Side-chain swaps in a minibinder against a bacterial aldolase-family protein

The target is a bacterial HpcH/HpaI aldolase/citrate lyase domain-containing protein.

Target sequence: MHKLKEVLAGGQTAYGIFSALKDPAVIEILGYVGYDYVVIDLEHTALDLQMMEHMIRAAQIANISSIVRTPQDDYGTILRAVESGADAVMIPHLVSKQQGEKIVGMAKYQPIGHRGIDGSTRVARYGGVLITEHMKQENERVLVIGMIEDVEAVENIDEIITVQGLDLLFIGPSDLAGSFGLPGQVTHPKVRQAIQVVMDKSNKAGIKVGIPAFRPSELKEVIGMGASFVTTPAVDASHLTQSLKAHLESVKNM

Starting binder: SDFDFDNSEAYALYKEVVRELKKEYGRKLTVAAFFFKEWARENGLKLSDFSREELVEKLKEFL

Every structure and binding effect described here is computed, not measured.

Each mutant is compared with the parent, the best binder so far. The first combines T30R, V31L and F35W in helix 2. Thr30 rests on target Val151, Glu152 and Glu155, Val31 on target Val151 and Phe180, and Phe35 on target Phe180, Lys190 and Gln193. Computed binding goes down sharply, and no reliable pose emerges. All the new side chains are larger, so crowding is plausible.

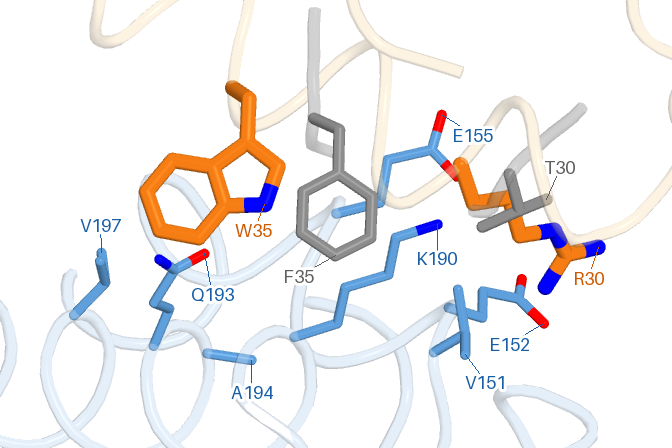
F35W and T30R near target Val151, Glu155 and Lys190, with old side chains gray, new ones orange and target residues blue. Only one of the repeated predictions is pictured each time, with dashes for its possible hydrogen bonds; only those that persist from model to model count as bonds in the text.

Next come Y14H and R27K. Tyr14, in helix 1, hydrogen-bonds to target Glu155. Arg27, in helix 2, forms salt bridges with target Asp150 and Glu152 and lies against Val151 and Ser179. The calculation strongly disfavors the pair and cannot place the binder confidently. Lysine keeps the charge but lacks arginine's broad, forked tip, and histidine has less reach than tyrosine. Either could matter.

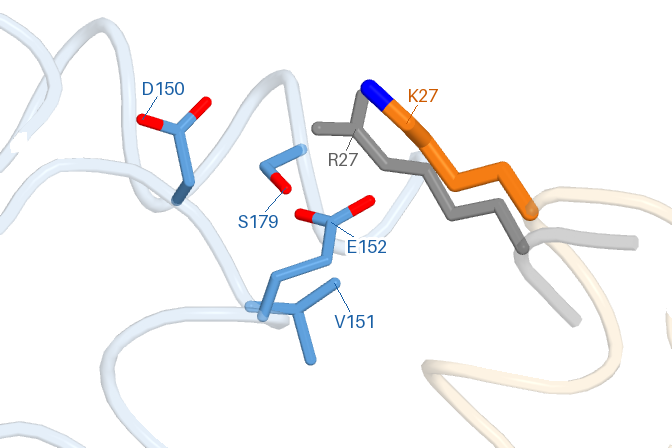
R27K beside target Asp150, Val151, Glu152 and Ser179.

T30A alone trims the side chain lying across target Val151, Glu152 and Glu155. Predicted binding is essentially unchanged, and the parent stays. Ala30 touches only Val151. Binder Tyr14 loses its hydrogen bond, while Lys22 gains a salt bridge to target Glu155. The threonine hydroxyl seems dispensable, perhaps because other contacts compensate.

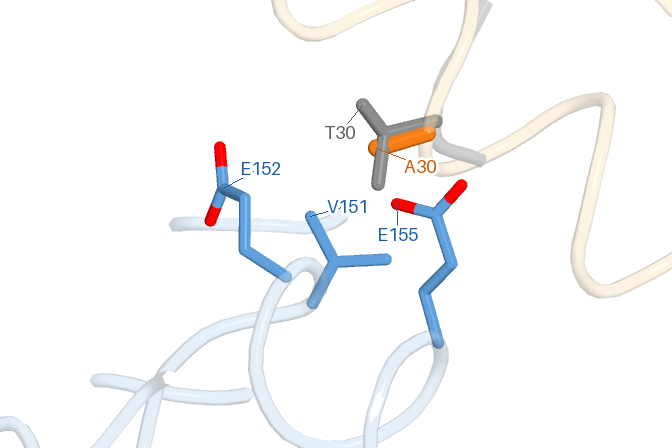
T30A with target Val151, Glu152 and Glu155.

F3K, A33T and E38D go in together. Loop residue Phe3 has no lasting target contact. In helix 2, Ala33 grazes target Glu155 and Glu38 lies on target Val197. Computed binding goes down. Lys3 and Thr33 add no contact, and Asp38 turns to target Lys190 and Gln193. Binder Tyr11 and Tyr14 lose their hydrogen bonds to target Glu159 and Glu155, which may outweigh the new polar contacts.

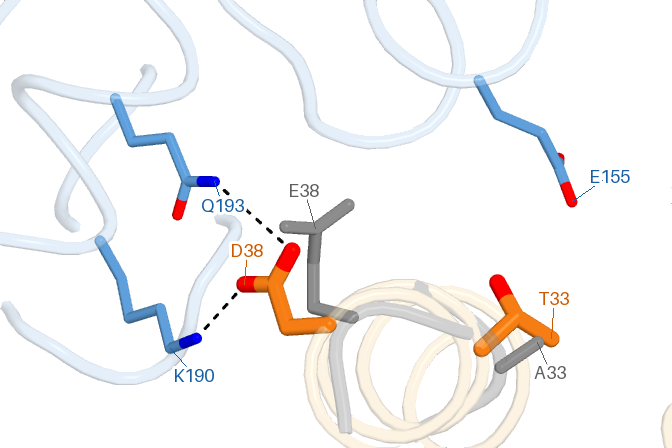
E38D and A33T near target Glu155, Lys190 and Gln193, with the old binder overlaid on the new pose.

A33R and E38H revisit the positions beside target Glu155 and Val197. Predicted binding is greatly reduced, with no dependable pose. Arginine near a glutamate looks attractive on paper, but there are no contacts to explain the result.

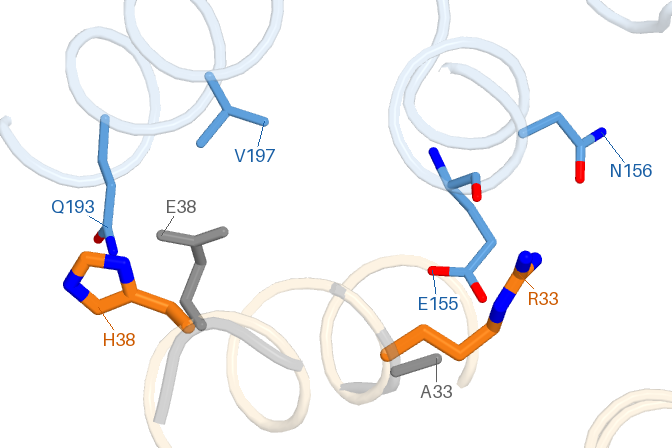
E38H and A33R near target Glu155, Gln193 and Val197, overlaid on the parent's pose.

K22R changes a helix 1 lysine that has no consistent target contact. Predicted binding is improved, and this mutant becomes the parent. Arg22 lies against target Glu152 and forms a salt bridge with it, while binder Lys15 gains a hydrogen bond to target Asn156. Since the charge is the same, the gain likely comes from arginine's reach and hydrogen-bonding geometry.

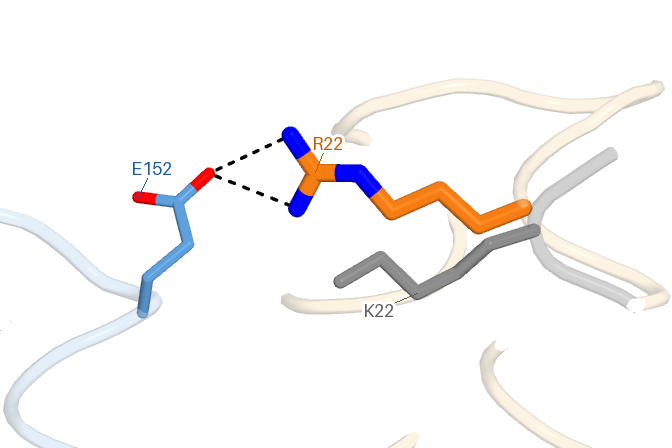
K22R and target Glu152.

The next mutant carries K15Y, R27Y and V31M. Lys15 has its bond to target Asn156, Arg27 pairs with target Asp150 and Glu152, and Val31 sits on target Val151 and Phe180. Computed binding goes far down, and the pose is uncertain. Removing positive charges from a binder facing so acidic a surface is a likely cause, though methionine may also fit poorly.

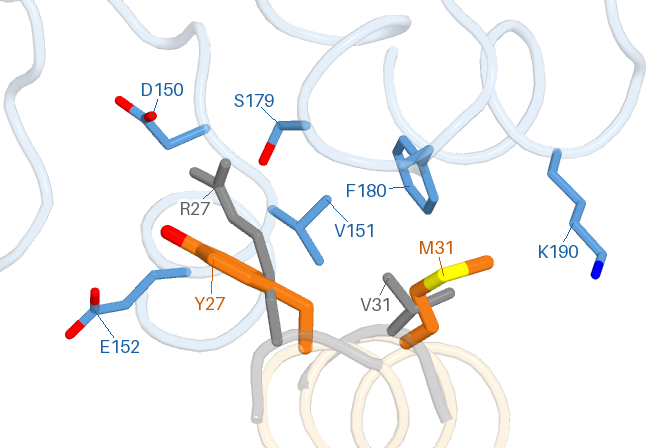
R27Y and V31M near target Asp150, Glu152 and Phe180.

D2K, T30N and F35D follow. Loop residue Asp2 brushes target Asp158 and Lys201, Thr30 covers target Val151, Glu152 and Glu155, and Phe35 meets target Phe180 and Lys190. This set is heavily disfavored by the calculation. The binder shifts: Lys2 finds no stable partner, Asn30 touches only Glu152, and Asp35 pairs with Lys190 but leaves Phe180. Binder Arg27 also loses target Asp150, Val151 and Ser179. New salt bridges apparently cannot make up for the lost packing.

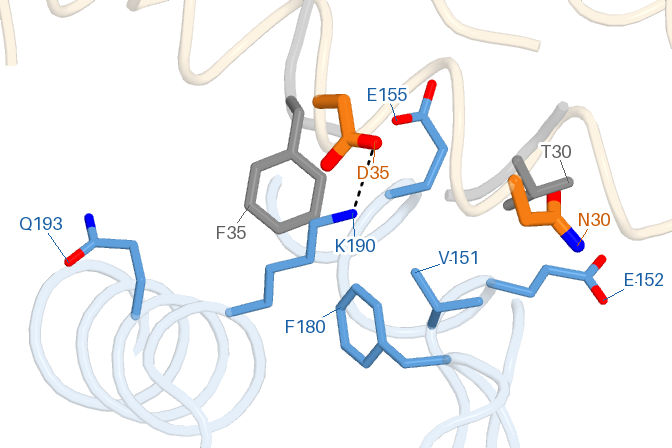
T30N and F35D near target Val151, Glu152, Phe180 and Lys190.

Another mutant joins D2Y, F35W and K37H. Asp2 skims the target, Phe35 lies on target Phe180 and Lys190, and Lys37, in helix 2, holds target Glu155 by a salt bridge and a backbone hydrogen bond. Predicted binding is much reduced, and no clear pose forms. Histidine, shorter and mostly neutral, probably cannot replace that lysine. Tryptophan at 35 is again suspect, but is not tested alone.

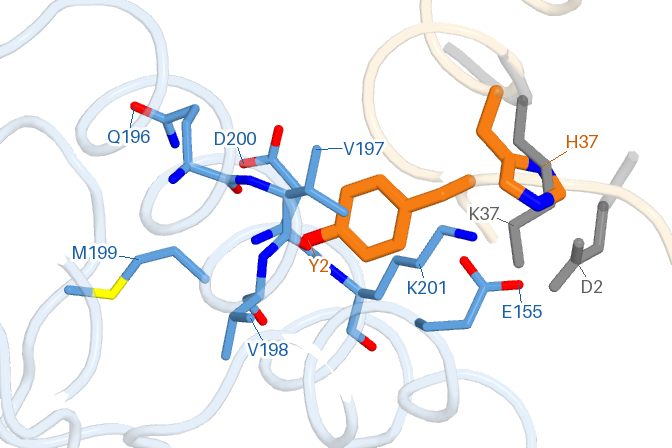
D2Y and K37H near target Glu155, Asp200 and Lys201, overlaid on the parent's pose.

R27N and F34V both shorten helix 2 side chains. Arg27 bridges target Asp150 and Glu152, and Phe34 spreads over target Val154, Phe180, Ala194 and Val197. Computed binding goes down. Asn27 makes only a hydrogen bond to the backbone of target Ser179. Val34 keeps Val154 and Phe180 and adds Glu155, but gives up Ala194 and Val197. Either the lost salt bridges or the smaller footprint could be responsible.

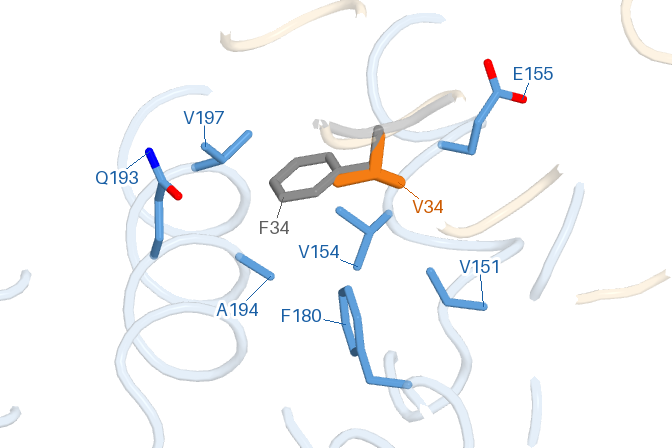
F34V among target Val154, Glu155, Phe180, Ala194 and Val197.

F34V now appears with F5I and T30I. Phe34 covers the same hydrophobic patch, loop residue Phe5 touches target Asp158, and Thr30 lies on target Val151, Glu152 and Glu155. The calculation favors this mutant, and all three swaps pass into the new parent. Ile5 and Ile30 keep their predecessors' partners, and Val34 again meets target Val154, Glu155 and Phe180. Binder Lys15 gains a salt bridge to Glu155. Isoleucine may cover Val151 better than threonine, though no swap can be credited alone. Valine is evidently tolerated at 34, which points to R27N as the likelier problem in the previous mutant.

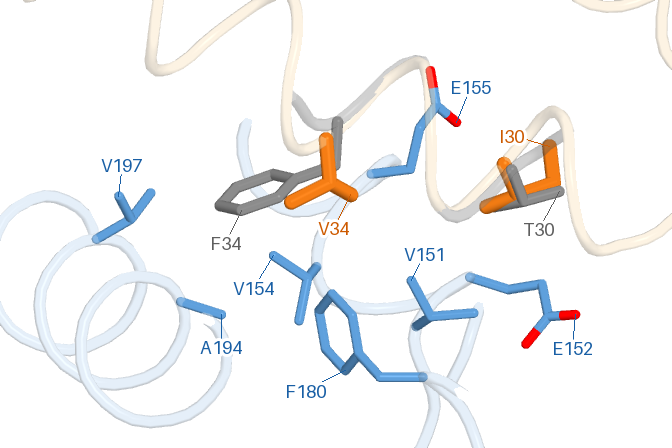
F34V and T30I near target Val151, Val154, Glu155 and Phe180.

F3R, I5K and Y14K each add positive charge. Phe3 lightly touches target Asp158 and Lys201, Ile5 rests on Asp158, and Tyr14 lies against and hydrogen-bonds to target Glu155. Predicted binding is sharply reduced, leaving no trustworthy pose. Charge alone seems insufficient even on this acidic surface, and the replaced side chains may also support the binder's fold.

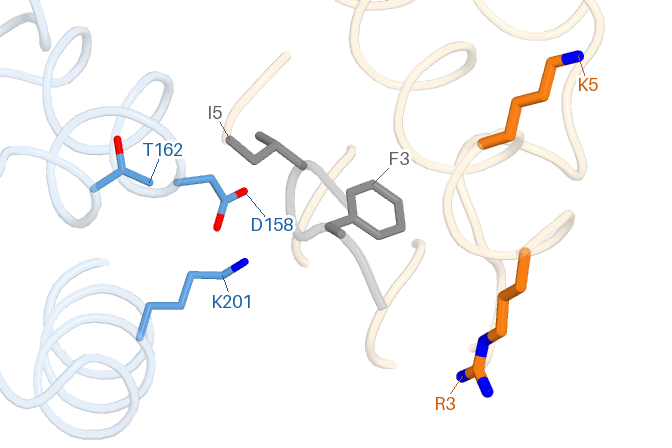
I5K and F3R near target Asp158, Thr162 and Lys201, overlaid on the parent's pose.

Y14D is paired with E42K. Tyr14 contacts target Glu155, while Glu42, in helix 2, only just reaches target Gln193. Computed binding goes down steeply, and the binder has no settled placement. Aspartate could repel Glu155, but histidine and lysine at 14 also accompany large losses, so the missing tyrosine is the simpler explanation.

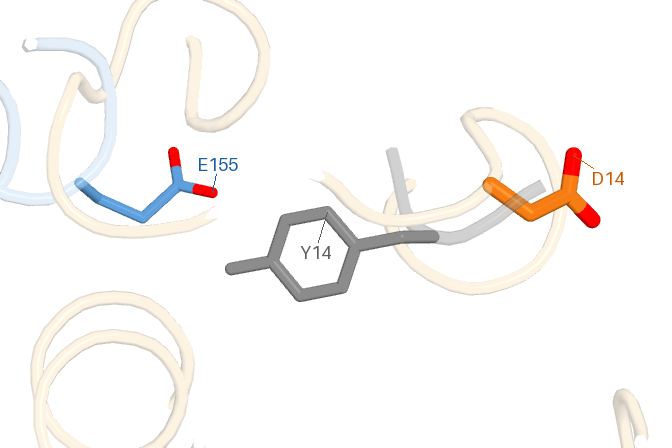
Y14D beside target Glu155, overlaid on the parent's pose.

R27G and F35Y remove the side chain that pairs with target Asp150 and Glu152 and add a hydroxyl to the ring on target Phe180 and Lys190. The mutant is strongly disfavored by the calculation, with no convincing pose. Glycine forfeits the salt bridges and may loosen the helix, so little can be concluded about tyrosine.

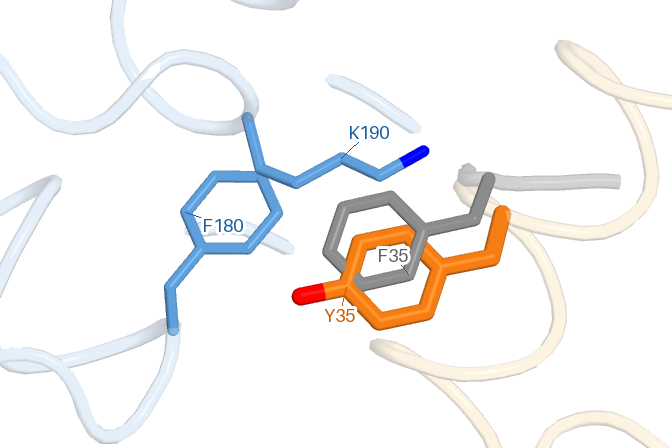
F35Y with target Phe180 and Lys190.

N7D and E38L alter a loop asparagine with no regular target contact and a glutamate that now rests on target Gln193. Computed binding goes up, and both swaps enter the parent. Asp7 stays clear of the target, Leu38 keeps Gln193, and binder Arg41 newly settles on target Val197. Leucine may suit the edge of the hydrophobic patch better than a charged group, though Asp7 could contribute indirectly.

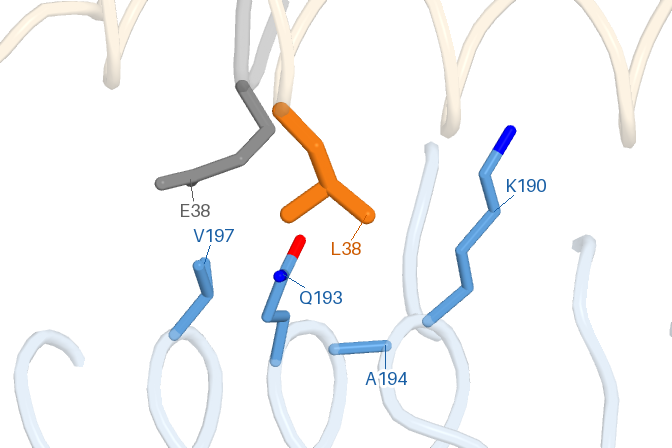
E38L near target Lys190, Gln193, Ala194 and Val197.

R22H and I30F change the arginine paired with target Glu152 and the isoleucine over target Val151, Glu152 and Glu155. Predicted binding is reduced. His22 loses touch with the target. Phe30 keeps the same partners, but binder Arg27 loses its salt bridges to target Asp150 and Glu152. The bulky ring may displace Arg27, compounding the loss of Arg22.

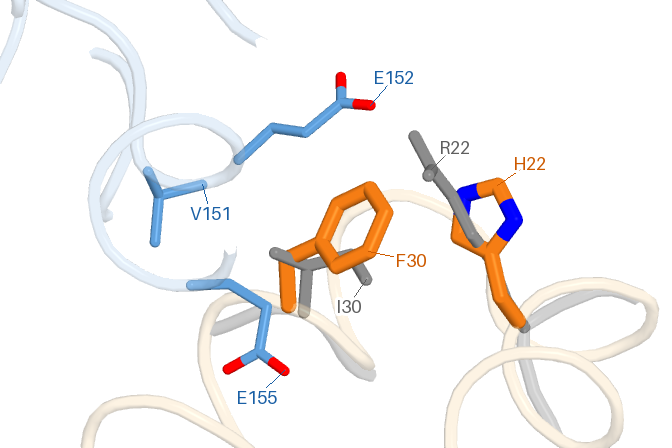
I30F and R22H near target Val151, Glu152 and Glu155.

The best design carries F5I, N7D, K22R, T30I, F34V and E38L. Its predicted binding is greatly improved over the start, and its interface is modelled with confidence.

Final binder: SDFDIDDSEAYALYKEVVRELRKEYGRKLIVAAVFFKLWARENGLKLSDFSREELVEKLKEFL

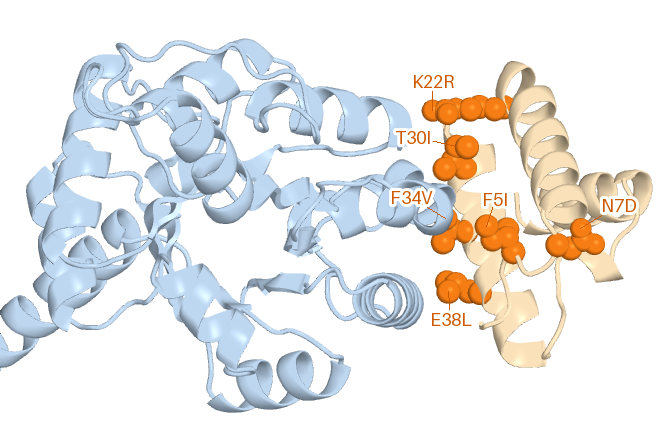
The final complex, with the target pale blue, the binder pale orange and side chains that differ from the start as orange spheres.

The predictions favor a compact hydrophobic center ringed by partners for the target's acids. Binder Ile30, Val31, Val34 and Phe35 cover the patch formed by target Val151, Val154 and Phe180. At its edge, Leu38 meets target Gln193, and Arg41 reaches target Val197 and Asp200. Around the acidic side, the calculation favors arginine at binder position 27 for target Asp150 and Glu152, and at 22 for Glu152. Binder Tyr11, Tyr14, Lys15 and Lys37 supply hydrogen bonds and salt bridges to target Glu155 and Glu159.

The predictions argue against replacing binder Arg27, Tyr14 or Phe35, enlarging Val31, putting very bulky groups at 30, or trading packing for charge. These warnings come from combined swaps, so each is less certain than the benefit of K22R, which is seen on its own.